Side-chain changes in a minibinder directed at Cu-Zn superoxide dismutase

The surface covered by the binder, on the Cu-Zn superoxide dismutase of Betaproteobacteria, was made almost entirely of loops. It combined a stretch of polar and nonpolar side chains with exposed backbone groups and charged residues of both signs. The binder was a helical miniprotein of 65 residues. All structures and binding outcomes described here were computed, and none came from measurement.

Target sequence: MHKKTLPTLFLLGLLSACASTPPAPLRAVAEIRPTASAAAAGLAPMGAVSFVEIPGGKVHVDARVSGLKPNAEHGFHVHDVADCSGDGTKTAGHLNPDQHPHGHPGTEMRHAGAMFNLKTDASGVGVLSQDVDTITLTPGKYGIVGKPVIVHRDADDYHSQPLGNAGPRIGCGIITAG

Starting binder sequence: MKEEFEKYSEEYKKFIQSDPEYQEYFEKLKKKNPNLTDEEIYKAMYKEHKKAFKKWLKDLKAAEQ

In silico complex, binder last:
Amino acid sequence: MHKKTLPTLFLLGLLSACASTPPAPLRAVAEIRPTASAAAAGLAPMGAVSFVEIPGGKVHVDARVSGLKPNAEHGFHVHDVADCSGDGTKTAGHLNPDQHPHGHPGTEMRHAGAMFNLKTDASGVGVLSQDVDTITLTPGKYGIVGKPVIVHRDADDYHSQPLGNAGPRIGCGIITAG
Amino acid sequence: MKEEFEKYSEEYKKFIQSDPEYQEYFEKLKKKNPNLTDEEIYKAMYKEHKKAFKKWLKDLKAAEQ
């Protein structure tokens, strides 16, 4: 009861509450569903992709997609046009605002929407976790909200033009905020 | 020596025409290489896409049964 430090404790509590509540990171999701090309490949891709902004101007990408070819690799990209209808070709090419050639995701000369392949287990489930520094969740020419995520039938070879020889677009989902 | 592209040239052109992105890439190569014929451009692209094309052709043949 000495010093009457209650006002000081209240100020510390106020400062702690303000300092302990940083803004929530931006988030987005895409639900992957089969395109018309999936049936022709004998596949039924279904799953989810999540995106979270992280420090250093990066986006953390987590994907889990079932109904894929077992023990294989599948091309996995952000495309440019939000139209998953039909065979998925209406999604156009990879997101590529800088007009770079297609390339390995670890190199500077690559499409902004380039990612590592989904690698599938014996059950045909592909899981991926990666950080991407060429895309954003804020609006702009690198913004991916409102763009499609595409799963391809075949592996991206990371060099062939224009799409890494990844084949048909078998899975598609529009990226939405939240 | 038998040229593999000439064996498959007509089917390969259909493969390129089956995807708007390959069609766009062909047109970009034409613009960049105005002295090459369409045939020369397809032949150069075939070398790059041979594996994907042969998968596509196998699937096409299976569907034609």

In the starting model, helix 2 of the binder placed P20 against target T89 and E21 against target A92, G93 and L163, while Y22 and Y25 both rested on target P162. From helix 3, E48, H49 and A52 met the target loop running from S160 to N165. Binder residues D19, K55 and D59 formed salt bridges with target R169, D154 and R153, respectively. Each mutant was built from, and compared with, the best design up to that point, called the reference.

(1) K55→R, in helix 3, was favored by the calculation. The lysine had formed a salt bridge with target D154. Arginine preserved it, lay against D154 and added a hydrogen bond to the backbone of target N165. Its longer reach and broad guanidinium group probably gained enough to offset a closer approach to the like charge of target R153. This mutant became the reference.

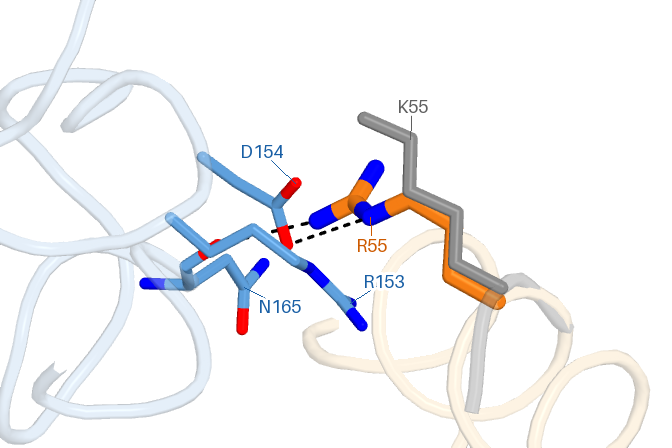
K55→R near target R153, D154 and N165, with the old side chain in gray, the new one in orange and target residues in blue. Only one of the repeated predictions is pictured each time, with dashes for its possible hydrogen bonds; the text goes by what most predictions agree on, which may be fewer bonds.

(2) With Y25→T, in helix 2, the modelled interaction became much weaker. The tyrosine had covered target Q161 and P162, whereas threonine only grazed P162, and binder E48 also lost its packing against Q161. A short, branched side chain apparently could not replace the broad face that an aromatic ring offers to a proline. Y25 was retained.

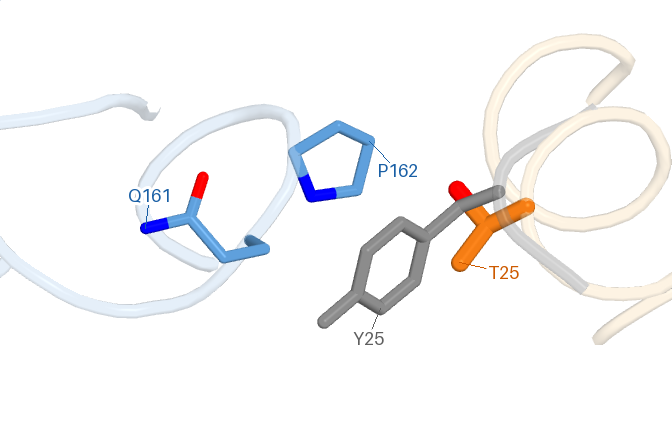
Y25→T, with target Q161 and P162.

(3) The calculation strongly disfavored R55→M. Methionine is long but uncharged, and it gave up the salt bridge to target D154 and the hydrogen bond to the N165 backbone, leaving only marginal contact with R153 and D154. The hydrogen bond from binder Y22 to target N165 also disappeared. Relief from the like charge of R153 seemed a poor exchange for these losses, and arginine stayed.

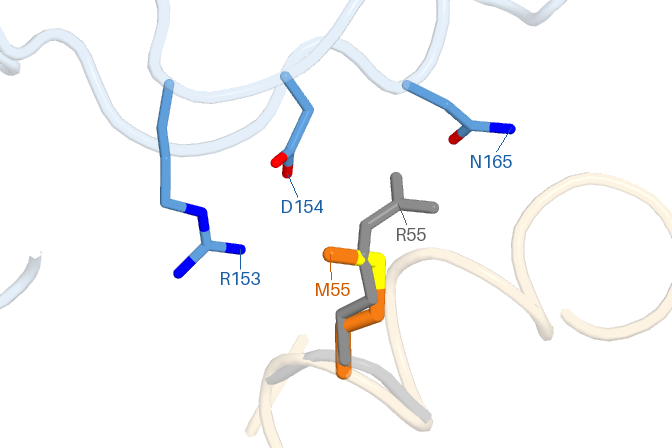
R55→M, beside target R153, D154 and N165.

(4) E48→Q, in helix 3, left the modelled interaction essentially unchanged. Like glutamate, glutamine lay against target Q161 and hydrogen-bonded to its backbone. The main chain at this position kept its bond to target N165, and a main-chain bond to S160 replaced the earlier packing on that residue. The negative charge therefore appeared dispensable, but with no clear gain the reference kept E48.

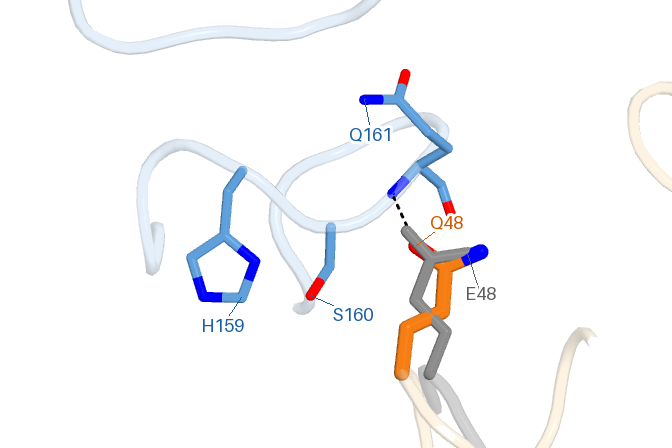
E48→Q, with target H159, S160 and Q161.

(5) Y25→K was heavily disfavored by the calculation. The binder adopted a different pose, in which the lysine formed a salt bridge with target D87 and a hydrogen bond with T89, in place of the tyrosine's packing on Q161 and P162. Together with mutant 2, this suggested that the ring helped to seat the binder on that loop, and that new polar contacts elsewhere were no substitute. The change was discarded.

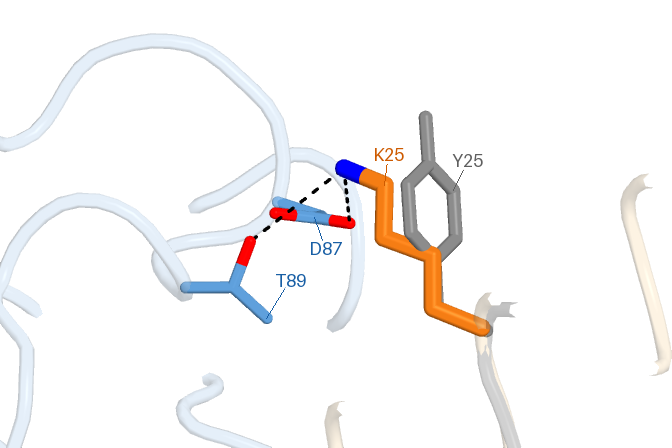
Y25→K near target D87 and T89, with the old binder laid onto the new pose.

(6) D19→Y, in the loop before helix 2, made the modelled interaction far weaker. The aspartate had paired with target R169, but the mutant could not be placed on the target with confidence, so its contacts could not be read. Loss of the charge pair was a plausible cause, as was the bulk of the ring. D19 remained in the reference.

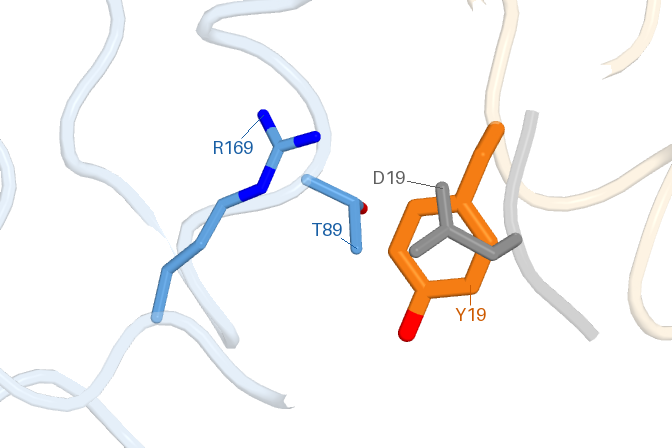
D19→Y, with target T89 and R169.

(7) The combination E21→Q + E48→R + D59→S was strongly disfavored, and the calculation gave no reliable binding position. In the reference, E21 had hydrogen-bonded to the backbone of target G93, E48 had engaged S160 and Q161, and D59 had paired with R153. Replacing these acidic residues made the binder more positive, which may have suited a site bearing R153 and R169 poorly. No single change could be blamed, and none was kept.

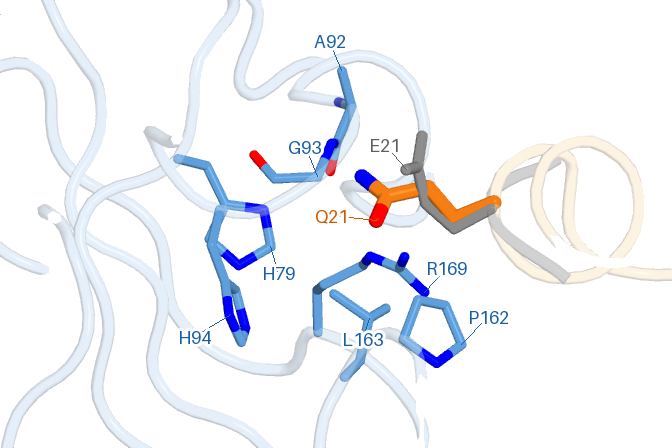
E21→Q, with the mutant laid onto the earlier design's pose, among target residues including A92, G93, L163 and R169.

(8) With E21→A, in helix 2, the modelled interaction grew stronger. Alanine still touched target L163 but gave up the glutamate's packing on A92 and G93 and its hydrogen bond to the G93 backbone. Elsewhere, binder K28 gained a hydrogen bond to target Q99, while Y22 lost its bond to target N165 and R55 its packing on target D154. These contacts did not readily explain the gain. One possibility was that stripping water from a carboxylate at this spot had cost more than its hydrogen bond repaid. A21 joined R55 in the new reference.

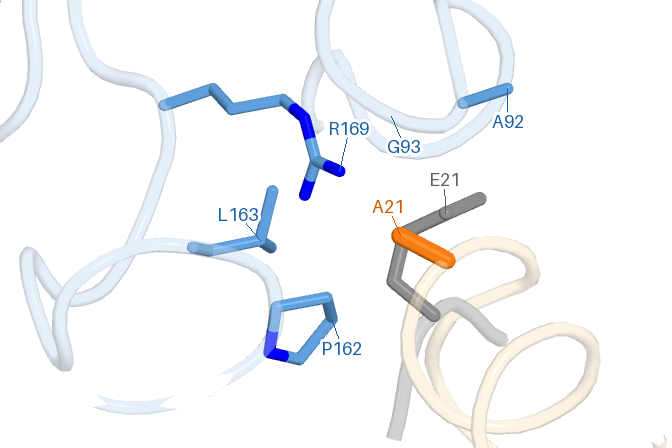
E21→A, with target A92, G93, P162, L163 and R169.

(9) K51→V, in helix 3, was disfavored by the calculation by a wide margin. Neither lysine nor valine made a persistent contact with the target, so the interface offered no explanation. Valine is a poorer helix former than lysine and its introduction removed a surface charge, but the role of either effect was uncertain. The reference was unchanged.

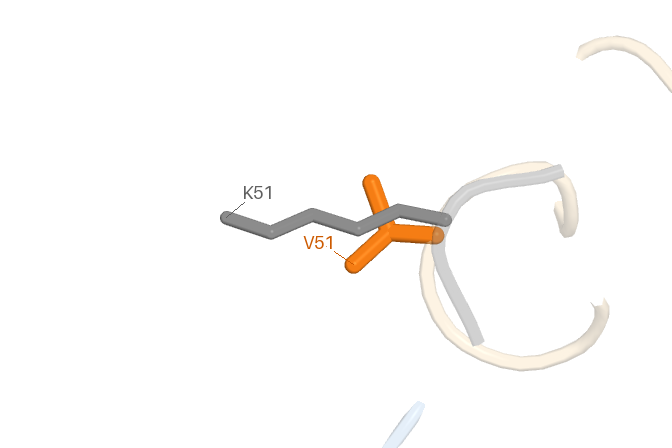
K51→V, with no target residue close enough to be drawn.

(10) E48→Q + H49→S + K51→V was favored by the calculation. Q48 made the same contacts as in mutant 4. Serine lost the histidine's hydrogen bond to the backbone of target Q161 and only brushed Q161 and N165, while V51 now rested against target N165. In addition, the backbone of binder A52 bonded to N165, A21 reached target A92, and R55 regained its packing on target D154 while leaving R153. Since Q48 alone had been neutral in an earlier reference and V51 alone strongly disfavored, the smaller residue at position 49 may have let helix 3 settle where valine became useful. H49→S was never tested alone, however, so the credit belonged to the set, and all three changes were carried forward.

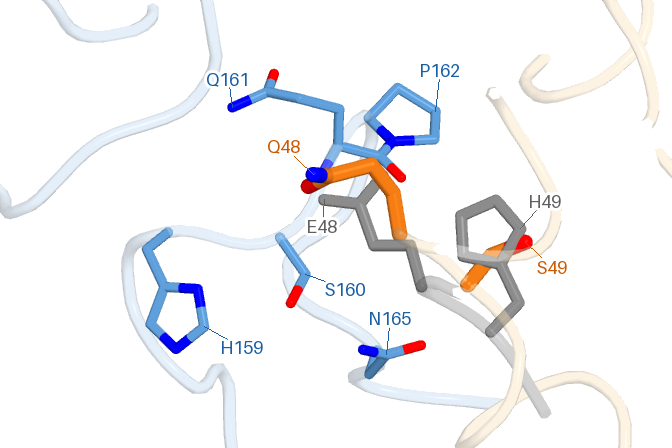
E48→Q + H49→S, with target H159, S160, Q161, P162 and N165.

(11) R55→Y weakened the modelled interaction. The arginine had both lain against target D154 and formed a salt bridge with it, whereas tyrosine made only glancing contact with R153 and D154. As with methionine, size without a positive charge seemed insufficient opposite the aspartate. R55 was kept.

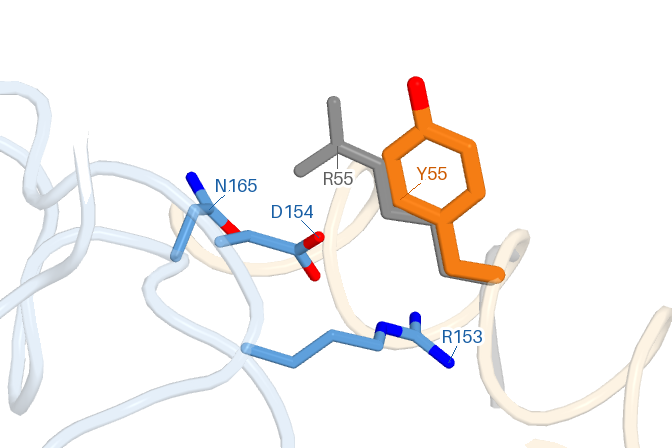
R55→Y, near target R153, D154 and N165.

(12) The calculation was indifferent to K50→R, in helix 3. Lysine and arginine alike scarcely reached target N165. The exchange that had helped at position 55 presumably did nothing here because the guanidinium group had no partner on the target. The reference retained K50.

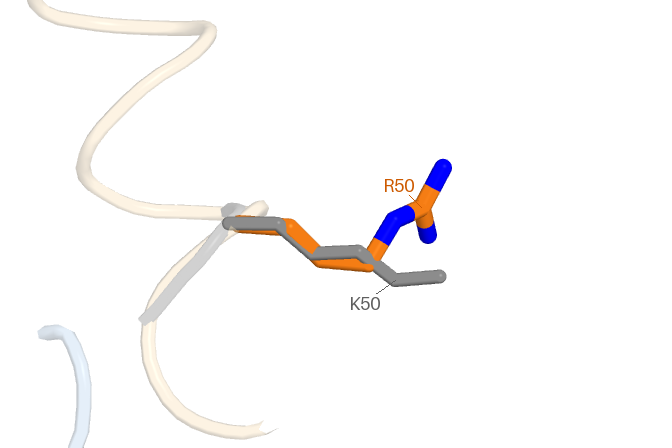
K50→R, with no target residue near enough to be shown.

(13) V51→I made no appreciable difference to the modelled interaction. Isoleucine leaned on target N165 as valine had, which suggested that there was room for an extra carbon but little to gain from it. Valine stayed in place.

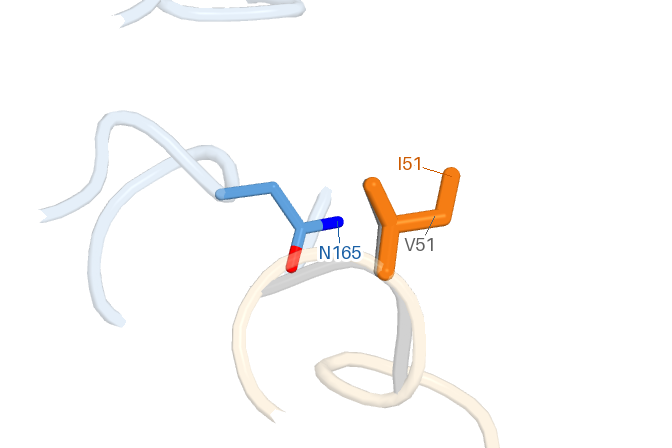
V51→I, with target N165.

(14) K50→H was neither favored nor disfavored by the calculation. Histidine, like lysine, had only a faint contact with target N165. Tolerance of both arginine and a largely neutral ring was consistent with a position at the margin of the interface, and the change was not adopted.

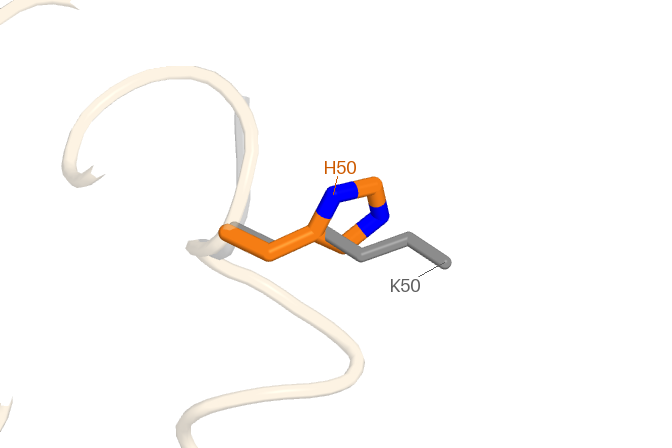
K50→H, with no target residue within drawing range.

(15) With Q48→K + S49→N + V51→I, the modelled interaction became weaker. K48 still lay against target Q161 and bonded to it backbone to backbone, but the main-chain bonds to S160 and N165 were lost. N49 gained a hydrogen bond to the Q161 backbone, and I51 stayed against N165. Elsewhere, binder D19 and P20 picked up contacts with target T89 and A92, respectively, R55 bonded to the N165 backbone, and A21 lost touch with A92. Because I51 alone had been neutral, the cause more likely involved position 48, position 49 or the combination. The reference was retained.

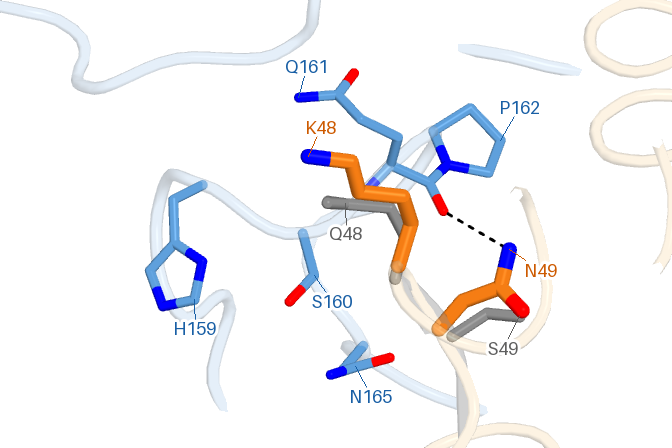
Q48→K + S49→N, with target H159, S160, Q161, P162 and N165.

The best design overall was mutant 10, which differed from the start by E21→A + E48→Q + H49→S + K51→V + K55→R. The calculation favored it greatly over the starting design, and its interface was predicted with confidence.

Final binder sequence: MKEEFEKYSEEYKKFIQSDPAYQEYFEKLKKKNPNLTDEEIYKAMYKQSKVAFKRWLKDLKAAEQ

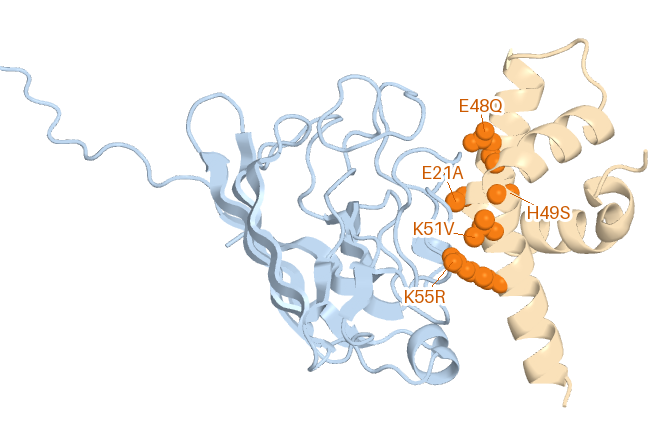
The whole final complex, with the target in pale blue, the binder in pale orange and the side chains that differ from the start as orange spheres.

Taken together, the predictions favored a binder that packed along the target loop from S160 to N165 and matched the charges around it. In helix 2, this meant aromatic side chains over target P162, with Y25 also covering Q161 and Y22, which was never varied, also covering L163. P20 rested on target T89, and a small alanine was preferred to glutamate at position 21, beside target A92 and L163. In helix 3, glutamine at 48, serine at 49 and valine or isoleucine at 51 were favored as a set, with the backbone of residues 48 and 52 hydrogen-bonded to the loop. Arginine was the best residue tried at 55, opposite target D154. Aspartates at 19 and 59 answered target R169 and R153, although D59 was never changed alone. Position 50 accepted both alternatives tried.

The predictions argued against replacing the ring at 25 with a short or charged side chain, placing an uncharged residue at 55, or exchanging the aspartate at 19 for a bulky aromatic. They also disfavored valine at 51 without the accompanying changes in helix 3, and both combinations that put a positive charge at 48.